The target was a PadR-like family transcriptional regulator from Acidilobus.

Target sequence: MLDMKGGLLRGLATFMILAELAERPKCGYEIGKDISQKVGGKLPPGYVYVMLSMLEKKGLVESSPIGERKKEYRITEKGIDFLIEHEQHIDKVIALLREVEGVARSLRYSRLQKSGGLREGEPSQS

Starting binder sequence: DDDDDDFSGAAGRRRYRRMKRRMIRMNRRDLRQALRALRRLIRRLARLEAAPDADSEETREAKLATIAAIKFAIAVIRATIFQLKFILSVLDD

Co-folded model of the target and the binder:
Amino acid sequence: MLDMKGGLLRGLATFMILAELAERPKCGYEIGKDISQKVGGKLPPGYVYVMLSMLEKKGLVESSPIGERKKEYRITEKGIDFLIEHEQHIDKVIALLREVEGVARSLRYSRLQKSGGLREGEPSQS
Amino acid sequence: DDDDDDFSGAAGRRRYRRMKRRMIRMNRRDLRQALRALRRLIRRLARLEAAPDADSEETREAKLATIAAIKFAIAVIRATIFQLKFILSVLDD
């Protein structure tokens, strides 16, 4: 099975980049670092920079030089509108993930009850 | 890491195009795999729902939990497919 976590993360990269910039303007390195810390992993090398270039072309972010080869990015009003437009999709994914967490927790509890109640013997077979 | 890498100049434009192509290929591969996984889960769900009912409460509860987990996996994969199609539309521009 291929890494479905990686595909979901890459599909959400646009929202994550815009959300980081909604906090404050950041350079590409800061964006990648902050995202990596939040997800506990790294996006592919250069992914953030390619995404920032495309978001700038679409008008969702804009950049200003802050050094010879360094840029600071900030979210635009169109970028904020984009986040708001897709908020419902993100909320739906979160709600579904919480449902699965509940199912997994229930299954784990059921196993612990059988194991805990069976430390002295087996269920119905003890 | 150094964050002064940009894509200006002829060498920079070549690096940008290479990285973009790699990202497109990677996301297309993930999309194909997600579509295959979705099809497999839908078939598994249909087989479970068509199977005869279990006699015991414990076995019935386990079957229902499995069905719920598959339904959730389908929802996650559909969300993943949506996001991958979105990112590919961004990259293909």

All effects on binding were estimated from modeled structures, and none was tested experimentally.

The first variant carried F86G/V90S in the binder's second helix, and the predicted effect was negative. Both replacements removed hydrophobic surface, but neither this variant nor the starting design could be placed reliably on the target, so no contact explained the difference. The starting design remained the baseline, the best design so far.

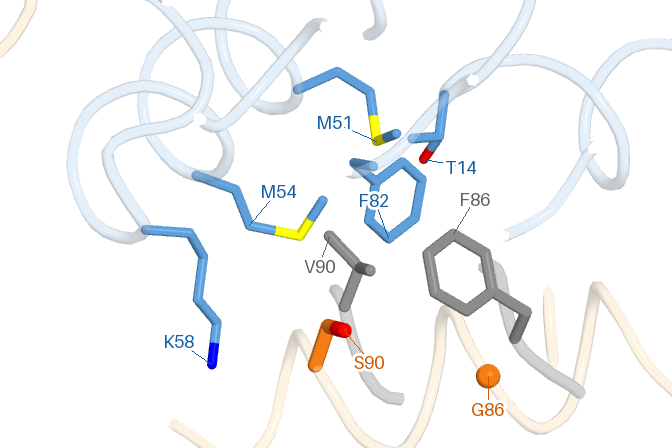
F86G/V90S near target T14, M51, M54, K58 and F82, with old side chains in gray, new ones in orange and target residues in blue. Each close-up shows one of several predicted models, with close polar atoms joined by dashes; some don't hold up in repeat predictions, and the text doesn't count them.

With F7L/F72Y, in the N-terminal loop and second helix respectively, predicted binding was essentially unchanged. The binder's placement was still uncertain, and the pair was set aside.

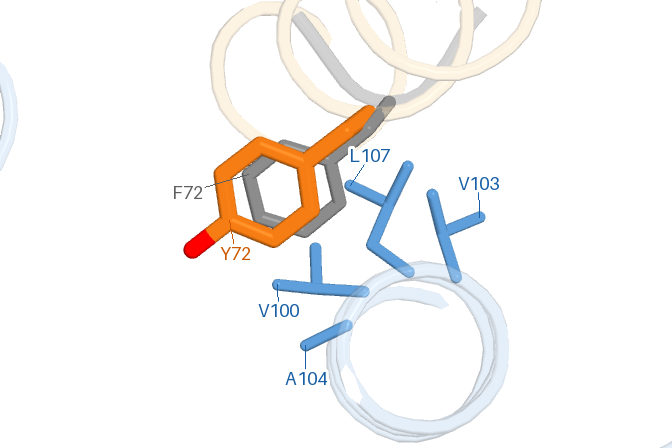
F72Y near target V100, V103, A104 and L107, with the old binder overlaid on the new pose.

N27D/V90F increased predicted affinity and became the baseline. The binder now adopted a defined pose. In its first helix, D27 formed a salt bridge with target R10, while in its second, F90 lay against target T14, M51, L55, K58, L60 and F82. Charge pairing and burial of an aromatic ring in a largely nonpolar pocket could both have contributed.

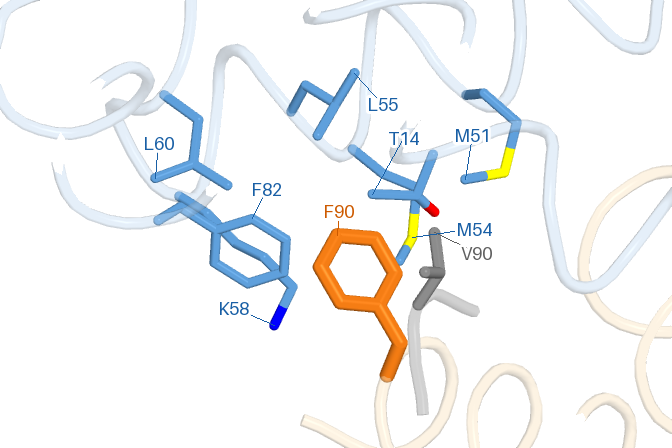
V90F among target T14, M51, M54, L55, K58, L60 and F82, with the old binder overlaid on the new pose.

D4S/A65E left predicted binding about the same and was not retained. Loop residue 4 traded a marginal contact with target R69 for one with Y49. In the second helix, A65 had made no persistent contact, whereas E65 paired with target K114, without evident net benefit.

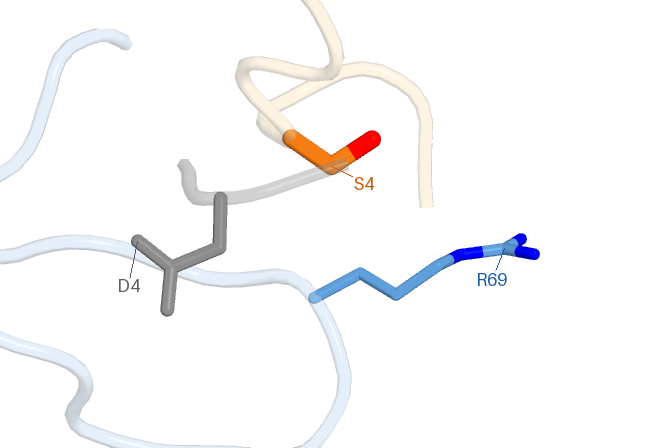
D4S near target R69, with the old binder overlaid on the new pose.

Q83A, in the second helix, was computed to be favorable and was carried forward. The glutamine had contacted target L8, G11, L12 and V93 and formed hydrogen bonds to H89 and the G11 backbone. Alanine kept only the contacts with G11 and L12. Because glycine leaves a helix surface open to close approach, a small nonpolar side chain probably fitted better than a buried amide, despite the lost hydrogen bonds.

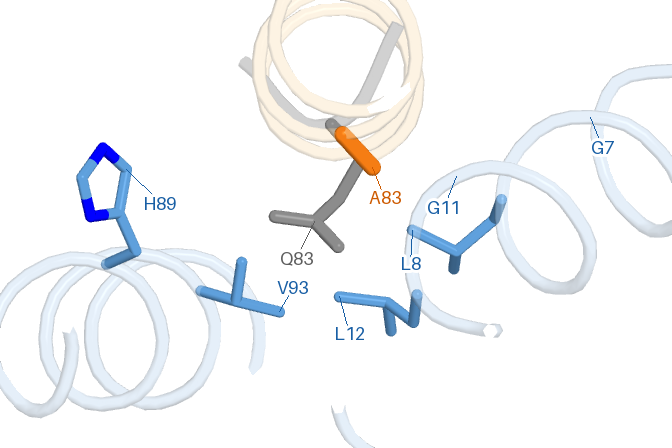
Q83A beside target G7, L8, G11, L12, H89 and V93.

For D30R, in the first helix, the predicted effect was negative. The aspartate had formed a salt bridge with target R10, and with arginine in its place the pose became unreliable. Charge reversal presumably turned an attraction into a repulsion, and D30 was kept.

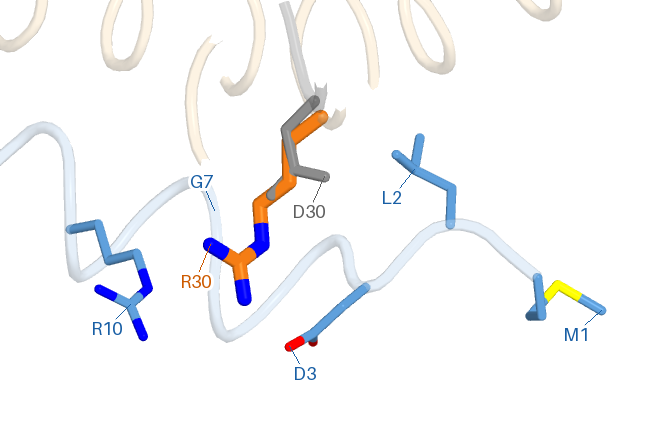
D30R near target M1, L2, D3, G7 and R10.

Predicted affinity decreased with A68M/A79F, and both second-helix alanines stayed. Residue 68 shifted from target L107 to V103, and residue 79 from L96 to L8, L12 and V93. Binder M23 gained contact with target M51, but binder T80 and F82 lost target G7 and K92, respectively. The added bulk may have displaced the helix.

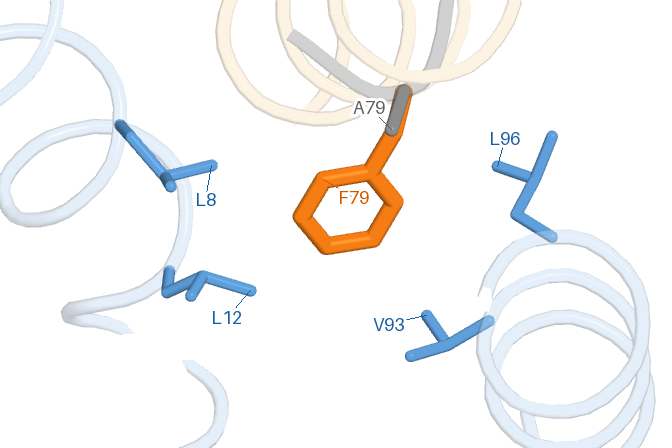
A79F among target L8, L12, V93 and L96.

F90E was computed to be unfavorable and was discarded. The phenylalanine had touched target T14, M51, M54, L55 and K58, whereas glutamate retained M54 and formed a salt bridge with K58. Binder K20 also lost contact with target M54. The new ion pair apparently could not compensate for vacating the hydrophobic pocket.

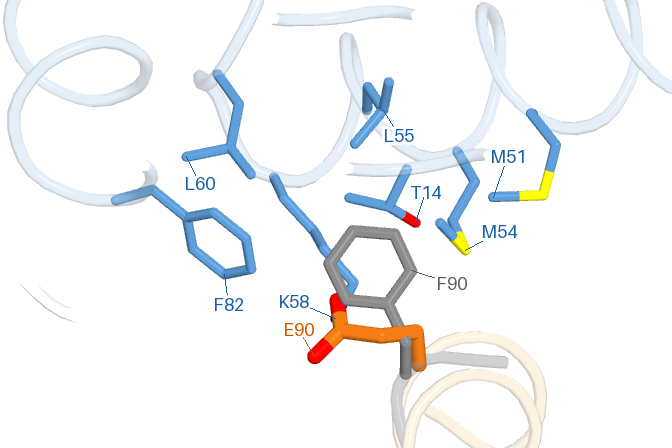
F90E among target T14, M51, M54, L55, K58, L60 and F82.

Predicted binding was greatly reduced by L84F/F90A, so the baseline stood. Binder L84 had rested on target G7 and F90 had occupied its pocket, but the variant had no dependable pose. Removal of the ring at 90 was a plausible cause, consistent with F90E, although crowding at 84 could not be excluded.

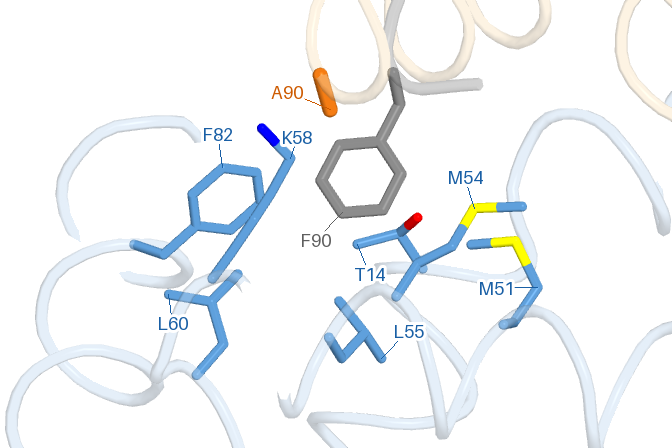
F90A among target T14, M51, M54, L55, K58, L60 and F82.

A65F/T80F, both in the second helix, had a negative predicted effect and was dropped. F65 lay against target L107, which alanine had only grazed, and F80 added target L2 to the threonine's contacts with M4 and G7. Binder L84, however, lost target G7. One or both rings may have hindered close approach of the helices.

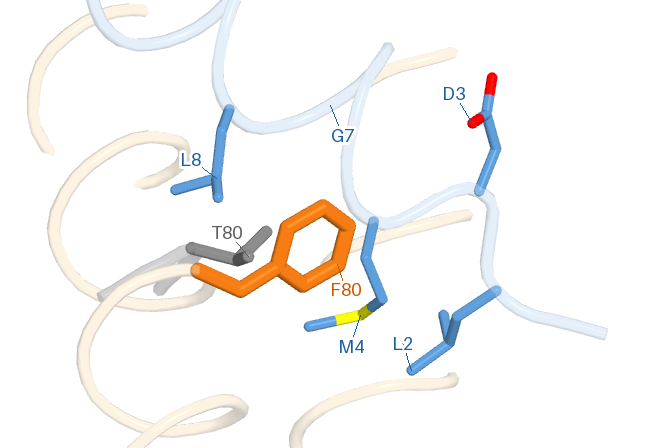
T80F beside target L2, D3, M4, G7 and L8.

V76Y/I77T improved predicted binding and became the baseline. In the second helix, V76 had touched target V100, whereas tyrosine reached M4, K5 and L8 and formed a hydrogen bond to the K5 backbone. Threonine kept little of the isoleucine's contact with target M4. The tyrosine's reach and hydroxyl group offered a likely explanation, though it was not tested alone.

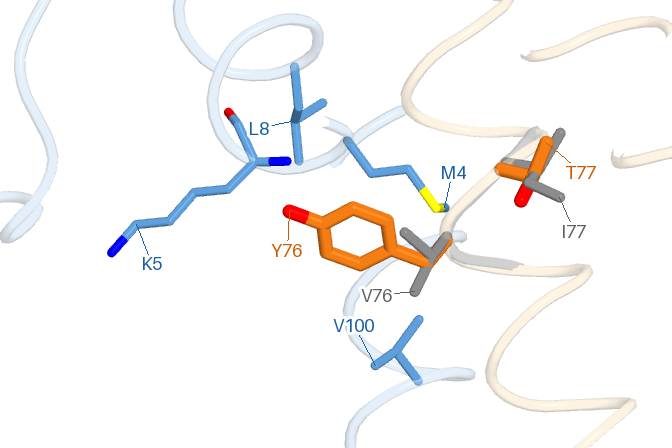
V76Y/I77T near target M4, K5, L8 and V100.

With D2E/D27L, predicted affinity decreased sharply, and neither replacement was kept. Loop residue 2 exchanged a faint contact with target Y29 for a salt bridge with K70. L27 still touched target R10 and Y47 but lacked the aspartate's salt bridge to the former and hydrogen bond to the latter. Binder Y76 also lost its backbone hydrogen bond, and L84 its contact with target G7. The missing polar bonds at 27 probably outweighed the new one in the loop.

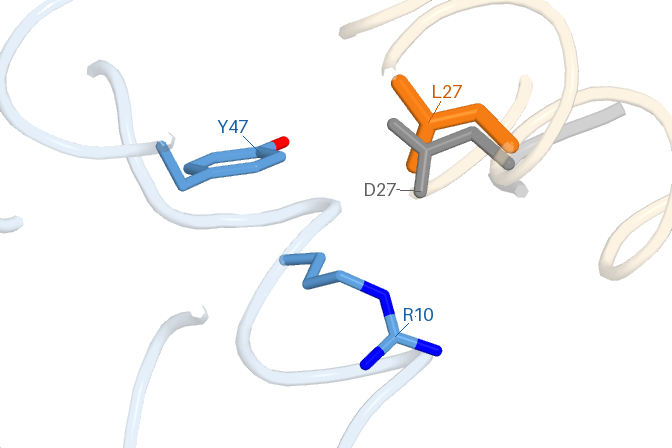
D27L beside target R10 and Y47.

A65E/I87V, in the second helix, was computed to be favorable and was adopted. Residue 65 only brushed target L107 before and after, valine preserved the isoleucine's contacts with target G11 and M51, and binder F90 lost target L60. These contacts did not explain the gain, although a shorter side chain may have suited the close approach to G11.

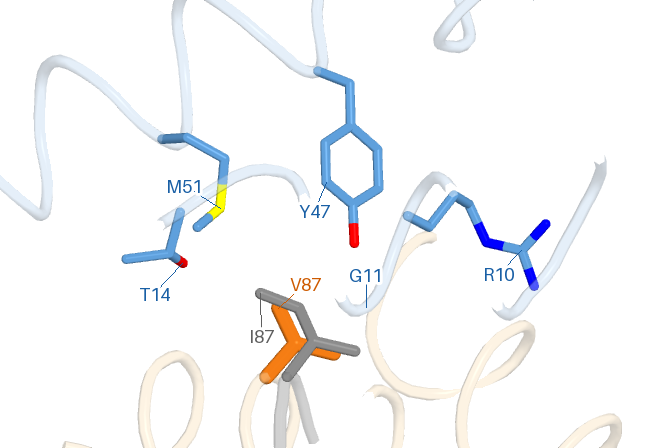
I87V among target R10, G11, T14, Y47 and M51.

D4S, now made alone, increased predicted affinity and joined the baseline. The loop aspartate had lightly touched target Y49 and R69, and serine made no lasting contact. The interface offered no clear reason for the result, which differed from that of D4S/A65E on an earlier baseline.

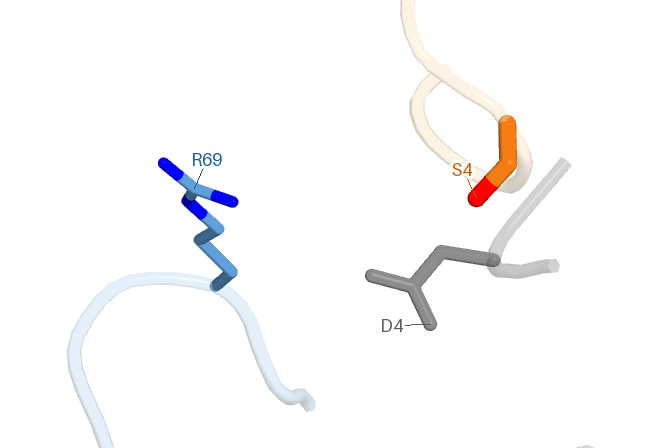
D4S near target R69.

The predicted effect of F82L/L91M was positive, and both second-helix replacements were retained. Binder residue 82 moved from target H89 to K92 while keeping V93, and M91 added target M51 to the leucine's contact with M54. Binder A79 gained target L97, while A75 lost V100. More flexible hydrophobic side chains may have fitted this surface better, but their contributions were not separated.

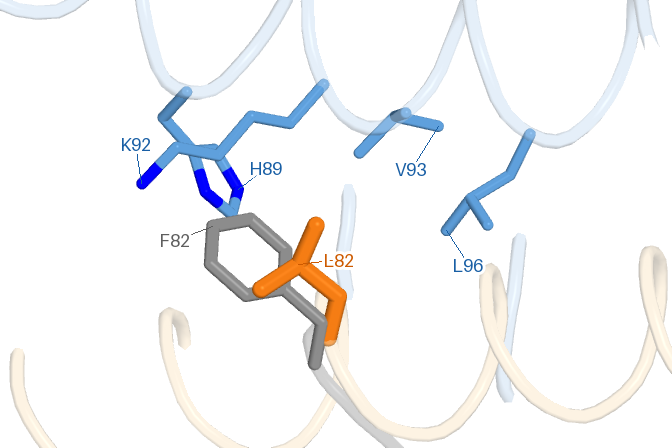
F82L beside target H89, K92, V93 and L96.

A75S/F86M, also in the second helix, reduced predicted binding and was not adopted. Serine formed a hydrogen bond with target E99, which alanine had simply touched, and binder Y76 gained target V100. Binder F86 had contacted target F15, F82, H86 and H89, of which methionine kept only F15 and H89. Losing a ring from this aromatic cluster was the likelier cause.

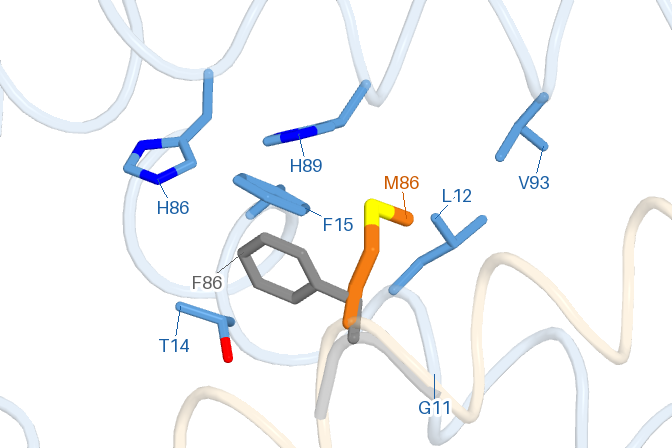
F86M among target G11, L12, T14, F15, H86, H89 and V93.

F7L/E61K was computed to be unfavorable, leaving the baseline in place. In the loop, F7 had covered target Y49, V50 and S53, whereas leucine only skimmed Y49. In the second helix, K61 still touched target K114, but like charges replaced the glutamate's salt bridge. Binder D5 also lost target Y49 and its hydrogen bond to Y73, and M91 lost target M51. Either replacement could have been responsible.

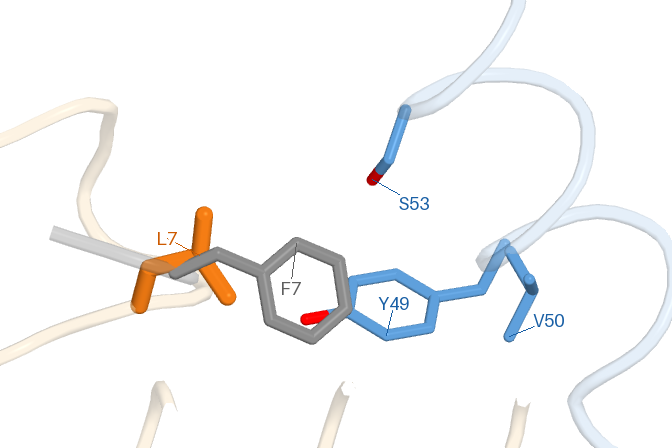
F7L beside target Y49, V50 and S53.

The best design overall was therefore the one obtained with F82L/L91M, carrying D4S/N27D/A65E/V76Y/I77T/F82L/Q83A/I87V/V90F/L91M. Its predicted binding was greatly improved over the start, and its interface was modeled with confidence.

Final binder sequence: DDDSDDFSGAAGRRRYRRMKRRMIRMDRRDLRQALRALRRLIRRLARLEAAPDADSEETREAKLETIAAIKFAIAYTRATILALKFVLSFMDD

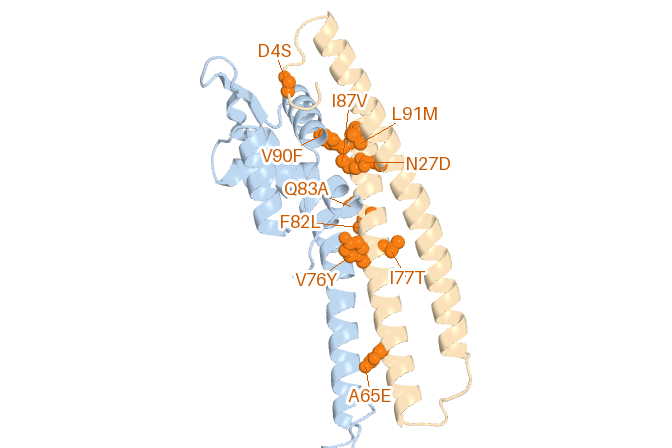
The final complex, with the target in pale blue, the binder in pale orange and side chains that differ from the start as orange spheres.

Against this target, the predictions favored a hydrophobic second helix with large and small side chains in specific places. Binder position 90 called for a ring such as phenylalanine in the pocket around target T14, M51, M54 and L55, and position 83 for alanine opposite target G11 and L12. Evidence from paired replacements also supported phenylalanine at 86 in the target's aromatic cluster, tyrosine at 76 against target L8, leucine at 82, valine at 87 and methionine at 91. On the other side of the interface, binder F7, Y16, M19, K20 and M23 surrounded target V50, although of these only F7 was varied.

The favored polar contacts centered on target R10, paired with aspartates at binder positions 27 and 30. In the final model, binder E61, E65 and D93 also formed salt bridges with target K114, R111 and K58, respectively. The predictions argued against a positive charge facing target R10 and against giving up the ring at 90, even for a salt bridge. Less directly, they disfavored a nonpolar residue at 27 and added bulk at 68, 79, 80 and 84, where the binder helix lay close to the target.